# Reshaping a minibinder for a Flavobacteriales glutathione peroxidase

Our target is glutathione peroxidase from Flavobacteriales.

Target sequence: MNTPTNSIYNISIQSIDNKLIKLQDYKGLYMLFVNVASYCGYTKQYSELQKLEDDYNNIKVIGLPCNQFLFQEPFSEKKIQKFCSVNYNISFLMTKKIKVKGKGQHEIYKWLTSKDLNGLKNSIVKWNFQKYLVNKNGQLIDCFYSKTLPLSENITKHLI

Starting binder sequence: MEEWYRMAGIYDSYAAGNRFEDMFAILEKLKAFAKANGLEEQYQQVIDEMGISRQMRAEYEAAQ

Predicted structure:
Amino acid sequence: MNTPTNSIYNISIQSIDNKLIKLQDYKGLYMLFVNVASYCGYTKQYSELQKLEDDYNNIKVIGLPCNQFLFQEPFSEKKIQKFCSVNYNISFLMTKKIKVKGKGQHEIYKWLTSKDLNGLKNSIVKWNFQKYLVNKNGQLIDCFYSKTLPLSENITKHLI
Amino acid sequence: MEEWYRMAGIYDSYAAGNRFEDMFAILEKLKAFAKANGLEEQYQQVIDEMGISRQMRAEYEAAQ
Repeated sequence: MNTPTNSIYNISIQSIDNKLIKLQDYKGLYMLFVNVASYCGYTKQYSELQKLEDDYNNIKVIGLPCNQFLFQEPFSEKKIQKFCSVNYNISFLMTKKIKVKGKGQHEIYKWLTSKDLNGLKNSIVKWNFQKYLVNKNGQLIDCFYSKTLPLSENITKHLI
Repeated sequence: MEEWYRMAGIYDSYAAGNRFEDMFAILEKLKAFAKANGLEEQYQQVIDEMGISRQMRAEYEAAQ
């Protein structure tokens, strides 16, 4: 397992309701980062993301709204919260809308996508509902593309 | 608005099936729609996605 050159635990992000979230508070848990959108064919995966956090007590699901993939997240944070609670009864952490690629890419996604930072691999975020799994010690395990369901054995086999 | 999201849903379906020529074709339709309606941000996002789709095809073909 490659050693990251920078700790993901030094990174903070604003929650969708404007609270400062420090990733170091999740040491000892897996973290699953998922860029999400309200108008996507994969948006039904919200239900499995919630079930993943309900069924596994060792993982933190972090949903990060992003409007960079064919304008599928045009809503304000308030509307996103309402959409998630009304349609999917989501209670896992949702952040403010961020950029996951290009200029203005959020610090979390710079870390997740650059081998120089995460010590494992370079990647790009290709679509909505791409997943990045980080282990309980802050090490990137892998990236999973949109078609990989949250409850897929490819993801859950890691949650030992 | 409704037509944009209908076409984006079609793109999703083609991408899920690795139907790269169909992905390129629907992206051309999305580009034309954005241009015709003055949707600058949507237009740029289509251009970005065309680049991603070409990379997805190259990676798929390399894995065959």

Every structure here is a computer prediction, and every effect on binding is judged from those models rather than measured.

## The third helix and the target's Asn67 to Phe71 loop

We begin by changing the binder's glutamine 42 to leucine, and predicted binding is essentially unchanged. Gln42, in the third helix, rests against the target's Phe71, and leucine does the same. Elsewhere, binder Ile52 picks up target Ile124, while binder Trp4, Asp12 and Leu27 each give up a contact. A greasier neighbor for the Phe71 ring brings no net gain, so the starting design remains our incumbent, the best design so far.

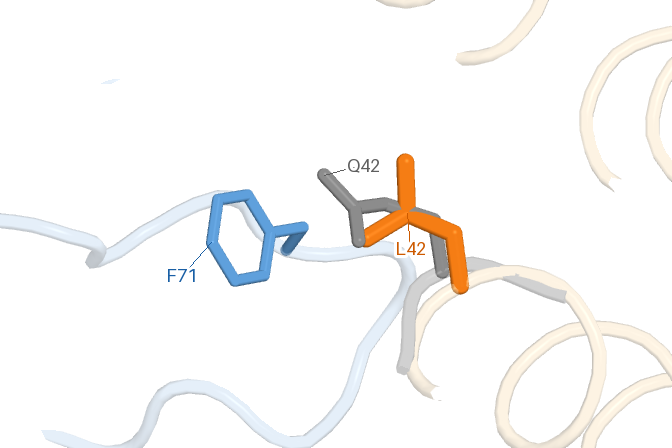
Binder glutamine 42 to leucine beside target Phe71, with the old side chain in gray, the new one in orange and target residues in blue. Only one of the repeated predictions is pictured each time, with dashes for its possible hydrogen bonds; the text counts only contacts that most of the models share.

Next, binder glutamine 45 to asparagine is strongly disfavored by the calculation. Gln45 hydrogen-bonds to the backbone of the target's Asn67, Leu70 and Phe71, and lies against its Gln68. With asparagine, no reliable complex emerges. The amide is still there, but on a side chain one carbon shorter, which suggests that reach matters.

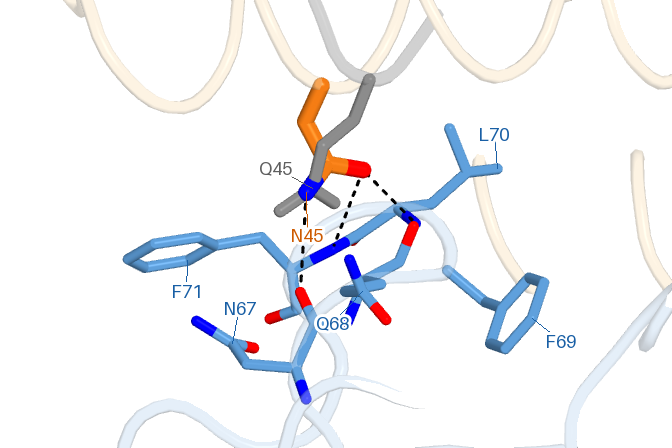
Binder glutamine 45 to asparagine, with the target loop from Asn67 to Phe71.

At the same position we try glutamine 45 to phenylalanine, which is predicted to diminish binding sharply. Again the model cannot place the binder with confidence. A phenyl ring offers bulk but nothing to satisfy those backbone groups. Taking both substitutions together, we can infer that this site needs a polar tip at the right distance. Gln45 stays.

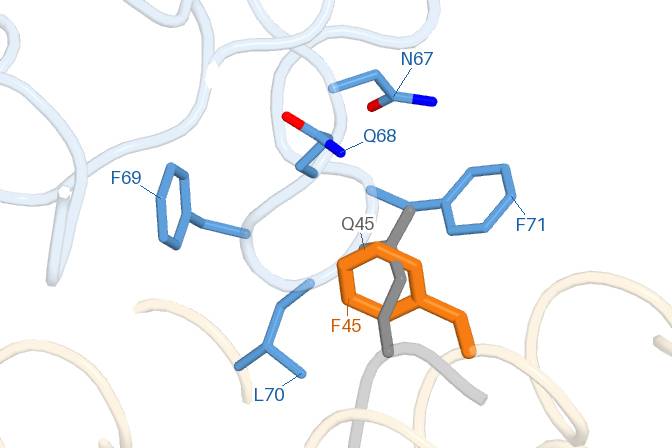
Binder glutamine 45 to phenylalanine, with target Asn67, Gln68, Phe69, Leu70 and Phe71.

## Around the target's Gly41, Trp127 and Lys147

Round four combines binder aspartate 12 to glutamate with arginine 54 to glutamate, and the calculation heavily disfavors the pair. Asp12, in the first helix, hydrogen-bonds to the backbone of target Gly41 and to target Trp127, which it also leans on. Arg54, in the third helix, has no lasting contact with the target. The variant yields no dependable binding mode, and we cannot tell whether the longer acid, the charge reversal or their combination is responsible.

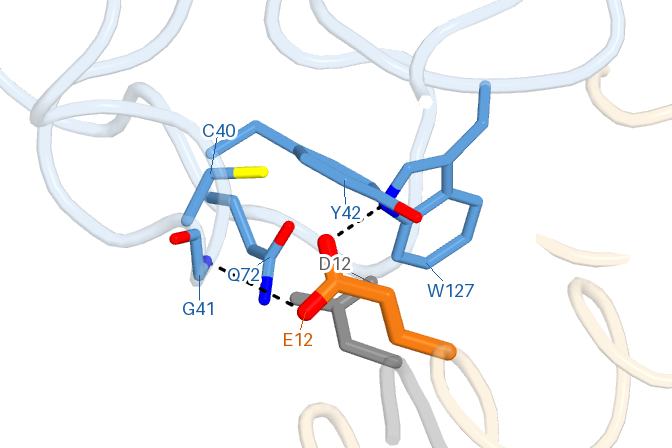
Binder aspartate 12 to glutamate, with target Cys40, Gly41, Tyr42, Gln72 and Trp127.

Now take binder alanine 16 to leucine together with glutamate 59 to lysine: predicted binding falls steeply. In the incumbent, the backbone of Ala16 hydrogen-bonds to target Lys147, and Glu59 forms a salt bridge with target Lys126. The variant's placement is uncertain. Leucine might crowd the end of the first helix, and a lysine facing a lysine would replace attraction with repulsion, but neither idea is tested alone.

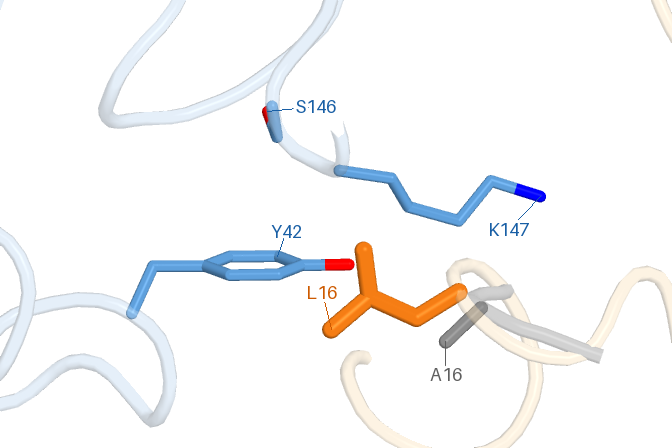
Binder alanine 16 to leucine, overlaid on the earlier design's pose, with target Tyr42, Ser146 and Lys147.

## The surface spanning the target's Leu70, Phe71 and Lys101

In round six, binder glutamate 41 to glutamine and glutamate 49 to aspartate are together predicted to diminish binding. Position 41 keeps its contact with target Phe71. Position 49 changes partners: Glu49 lies against target Trp127, whereas Asp49 touches target Leu70, hydrogen-bonds to its backbone and forms a salt bridge with target Lys101. Meanwhile, binder Gln45 loses its own hydrogen bond to Leu70. The new contacts may come at the expense of better ones, though either mutation could carry the cost.

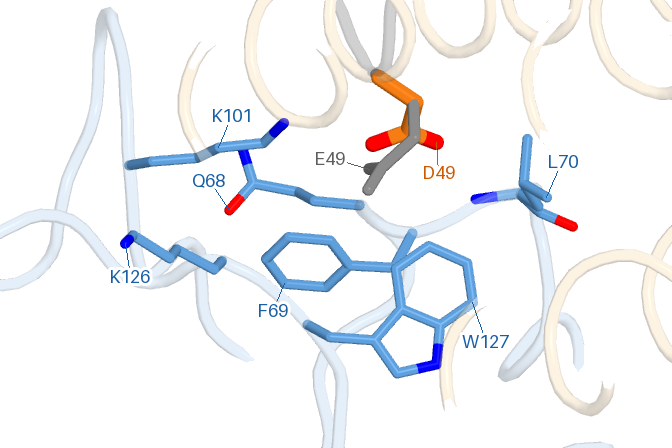
Binder glutamate 49 to aspartate, with target residues including Leu70, Lys101, Lys126 and Trp127.

What about binder valine 46 to leucine? The calculation disfavors it by a wide margin. Val46, in the third helix, only grazes target Leu70, so you might expect a longer side chain to fill a gap. Instead, no convincing complex forms in the model. Perhaps leucine crowds the site or disturbs the binder's own packing; the contacts do not settle it.

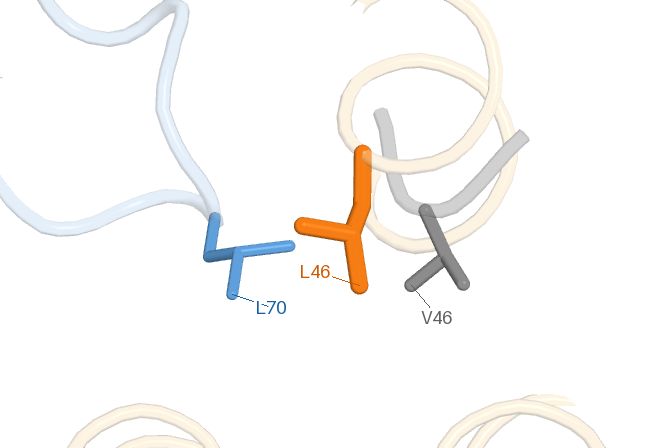
Binder valine 46 to leucine, superimposed on the earlier design's pose, next to target Leu70.

Moving to the first helix, binder tryptophan 4 to tyrosine brings a large drop in predicted binding. Trp4 hydrogen-bonds to the backbone of target Leu70 and covers both Leu70 and Phe71. Tyrosine keeps the hydrogen bond and the Leu70 contact but loses Phe71. Binder Ala8 also leaves Leu70, and new contacts from the third helix do not compensate. The broader indole ring probably fits this hydrophobic patch better.

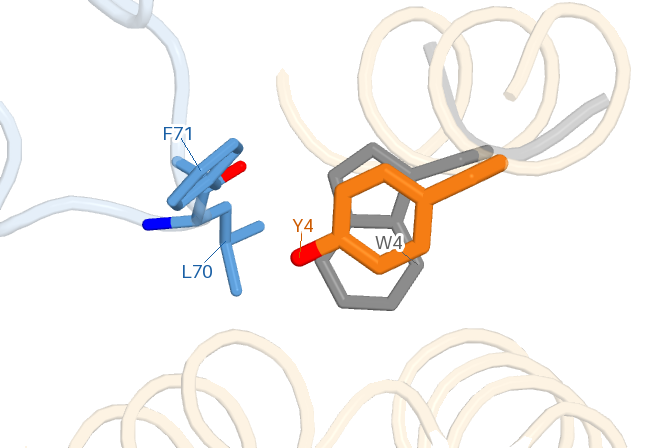
Binder tryptophan 4 to tyrosine, with target Leu70 and Phe71.

Round nine takes binder aspartate 48 to lysine, a mutation the calculation strongly disfavors. Asp48 sits in the third helix, just brushing target Lys101. With lysine there, the model finds no trustworthy arrangement. Repulsion between neighboring positive charges is a plausible reason, and it reminds us that even a marginal contact can constrain the chemistry.

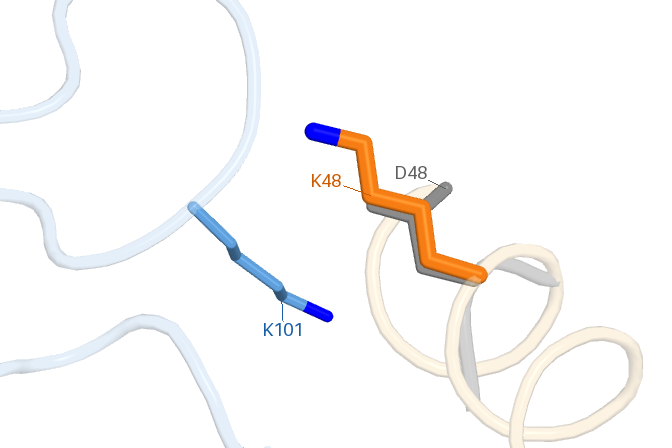
Binder aspartate 48 to lysine, overlaid on the earlier design's pose, near target Lys101.

In the second helix, binder leucine 27 to asparagine is predicted to diminish binding greatly. Leu27 meets target Leu70 in a simple hydrophobic contact, and the asparagine variant has no well-defined position on the target. A small polar amide is probably a poor partner for that leucine, and it may also loosen the binder's helical bundle.

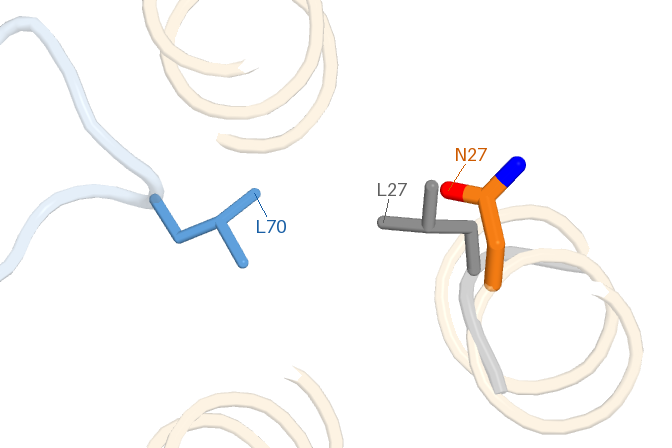
Binder leucine 27 to asparagine, placed on the earlier design's pose, beside target Leu70.

We then change binder glutamate 41 to proline, and the calculation disfavors it. Proline still touches target Phe71, as the glutamate does, and binder Gln45 now packs against that ring too. So the contacts do not account for the decline. Proline's rigid backbone may sit awkwardly at this point in the third helix, but that is conjecture. The starting design is still the incumbent.

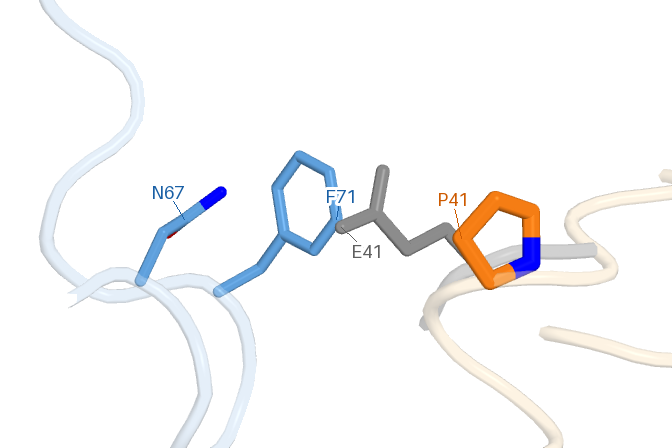
Binder glutamate 41 to proline, with target Asn67 and Phe71.

## Between the target's Leu70 and its Lys126 and Trp127

Round twelve is binder glutamate 49 to glutamine, and it is predicted to boost binding substantially. Glu49 simply lies against target Trp127. Gln49 keeps that contact, adds one with target Leu70 and hydrogen-bonds to the backbone of target Lys126. Next door, binder Asp48 now forms a salt bridge with target Lys101.

Why might so small a change matter? Glutamine has nearly the shape of glutamate, but it can donate a hydrogen bond and carries no charge to bury among hydrophobic side chains. Both properties plausibly help here. We carry Gln49 forward in the new incumbent.

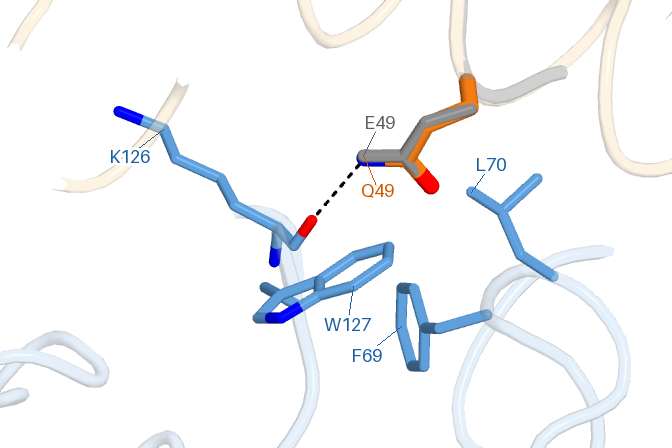
Binder glutamate 49 to glutamine, with target Phe69, Leu70, Lys126 and Trp127.

On that background, binder leucine 30 to phenylalanine plus aspartate 48 to glutamate is heavily disfavored by the calculation. Locally, things look fine. Phe30, in the second helix, presses on target Leu70, which Leu30 hardly reaches, and Glu48 keeps the salt bridge to target Lys101. But look at the first helix: binder Ala8 and Tyr11 lose Leu70, and Tyr5 loses its hydrogen bond to the target's Phe71 backbone. The larger ring may push that helix aside, although we cannot separate the two mutations.

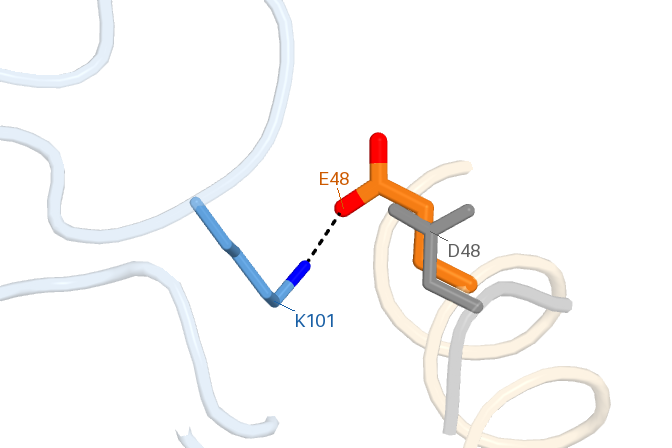
Binder aspartate 48 to glutamate, with target Lys101.

Pairing binder tyrosine 5 to glutamine with glutamine 49 to lysine is also predicted to diminish binding severely. Tyr5 lies against target Tyr39 and hydrogen-bonds to the backbone of target Phe71, while Gln49 spans Leu70, Lys126 and Trp127. The variant gives no credible complex. Losing the aromatic ring could do this, and so could putting a positive charge near the target's lysines. We keep Tyr5 and Gln49.

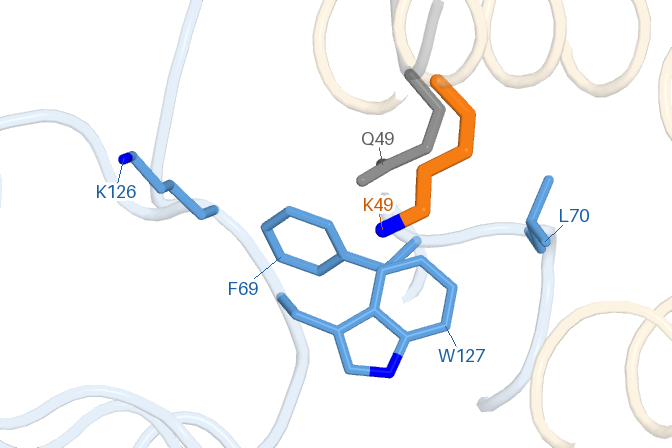
Binder glutamine 49 to lysine, with target Phe69, Leu70, Lys126 and Trp127.

## The first helix at the target's Gly41 and Tyr42

Round fifteen joins binder aspartate 12 to glutamate with tyrosine 43 to glutamate, and the calculation favors the combination. Glu12 retains the aspartate's hydrogen bonds to the target's Gly41 backbone and Trp127, still packs against target Tyr42 and Trp127, and now nestles against Gly41 as well. Binder position 43, in the third helix, makes no persistent target contact before or after.

The longer acid may fit more snugly, but we cannot give it the credit alone. Remember that Glu12 also appears in round four, with a different companion mutation, without Gln49 and with the opposite outcome. Both Glu12 and Glu43 enter the incumbent.

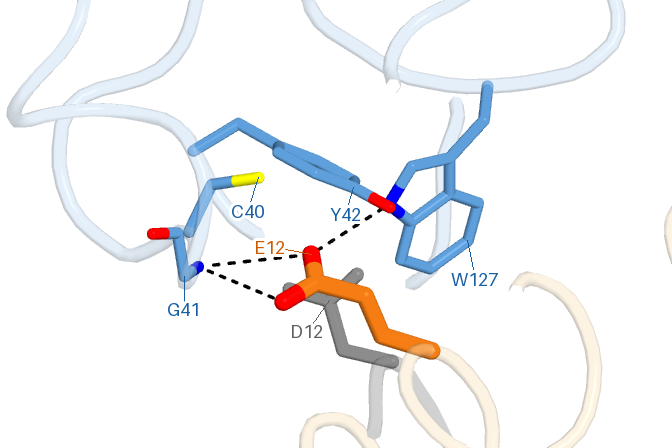
Binder aspartate 12 to glutamate, with target Cys40, Gly41, Tyr42 and Trp127.

## The target's Phe71 and the lysines at 101 and 126

With binder arginine 19 to methionine and glutamine 42 to proline, predicted binding holds about level. Position 19 lies in a loop and has no regular contact with the target in either form. Pro42 rests on target Phe71 as Gln42 does, and binder Gln45 gains a contact with the same ring. The interface changes little, and the incumbent stays.

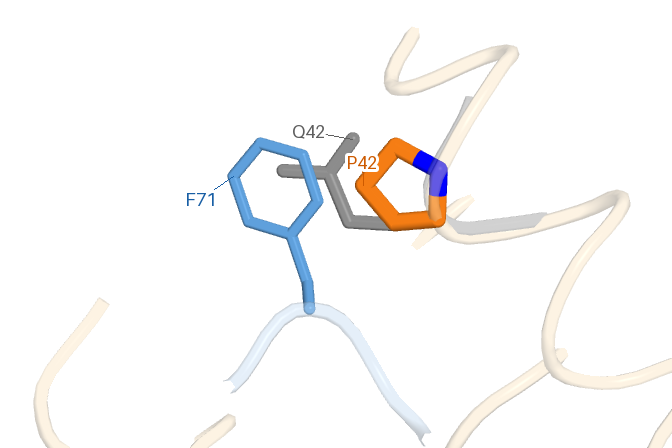
Binder glutamine 42 to proline, beside target Phe71.

Now come binder aspartate 48 to glutamine and glutamate 59 to tyrosine, which together are predicted to diminish binding. The salt bridge from position 48 to target Lys101 becomes a hydrogen bond with a neutral amide. The one from position 59 to target Lys126 gives way to a glancing touch from tyrosine. Lost charge pairing is a reasonable explanation, though we cannot say how the cost is divided.

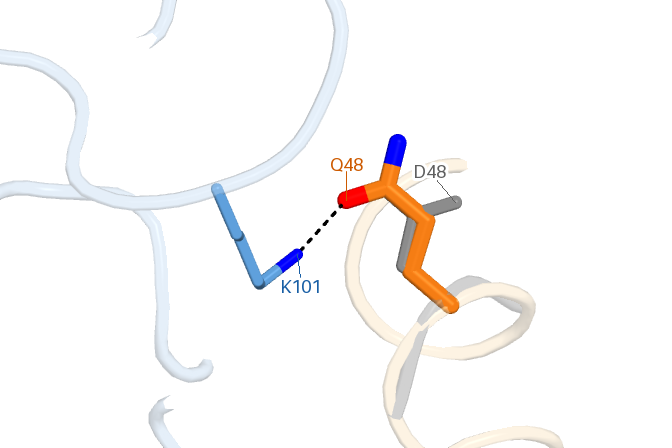
Binder aspartate 48 to glutamine, with target Lys101.

## Around the target's Tyr42, Trp127 and Phe71

In round eighteen, binder glutamate 12 to proline is disfavored by the calculation. Proline still lies against target Tyr42 and Trp127, but it loses the hydrogen bonds to Gly41 and Trp127 that both aspartate and glutamate provide. Binder Ala16 also loses its backbone hydrogen bond to target Lys147. We can infer that packing alone is not enough here, and that proline may distort this end of the helix.

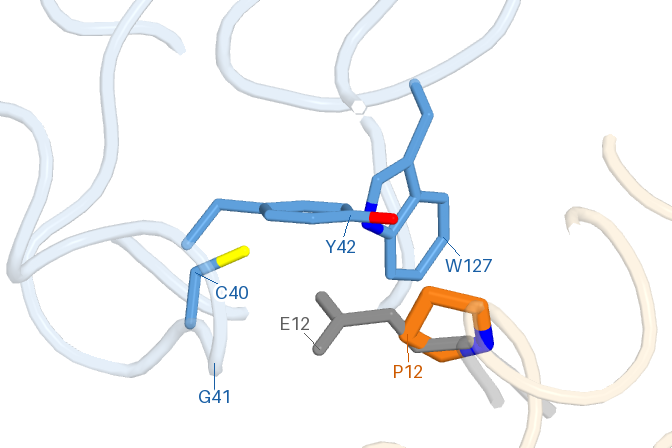
Binder glutamate 12 to proline, with target Cys40, Gly41, Tyr42 and Trp127.

We try binder glutamine 42 to proline by itself, and the calculation registers little difference. As in round sixteen, proline keeps the contact with target Phe71, and binder Gln45 settles against that ring. With glutamine, leucine and proline all faring alike, position 42 seems to need only a side chain that touches Phe71. The incumbent keeps its glutamine.

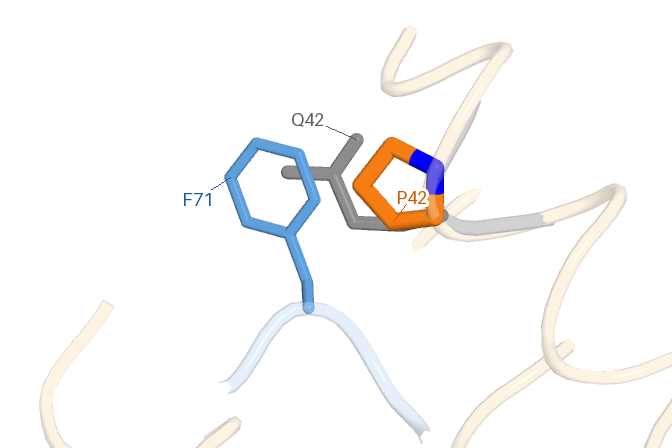
Binder glutamine 42 to proline, with target Phe71.

## The whole interface

The best design overall is the one from round fifteen. It carries glutamate 49 to glutamine, aspartate 12 to glutamate and tyrosine 43 to glutamate. Its interface is modelled with confidence, and it is predicted to bind much better than the starting design.

Final binder sequence: MEEWYRMAGIYESYAAGNRFEDMFAILEKLKAFAKANGLEEQEQQVIDQMGISRQMRAEYEAAQ

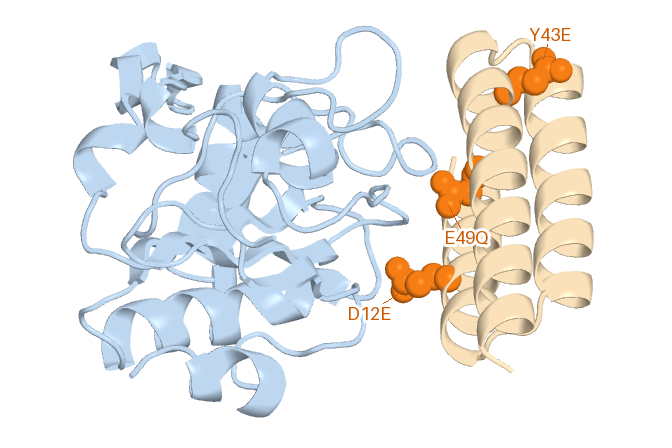
The final complex, with the target in pale blue, the binder in pale orange and the side chains that differ from the start as orange spheres.

So what does this target want? Around its Leu70 and Phe71, the predictions favor a closely fitted hydrophobic cover. The binder's Trp4, Ala8 and Tyr11 supply it, with Tyr5 alongside and positions 41 and 42 touching Phe71. They favor tryptophan over tyrosine at binder position 4, leucine over asparagine at 27 and valine over leucine at 46, while 42 is forgiving.

For the target's exposed backbone, the predictions favor polar side chains of the right length. That means glutamine at binder position 45 for the Asn67 to Phe71 loop, and glutamine at 49 for Lys126, the clearest single gain we see. At binder position 12, they favor an acid that can hydrogen-bond to target Gly41 and Trp127. Facing the target's Lys101 and Lys126, the best model keeps the binder's Asp48 and Glu59 in salt bridges, with Ile52 and Met56 packed nearby.

Finally, the predictions favor avoiding a shorter or aromatic residue at binder position 45, lysine at 48, and proline at 12 or 41. Lysine at 49 or 59 and extra bulk at 16 or 30 also deserve caution, although each is seen only alongside another mutation.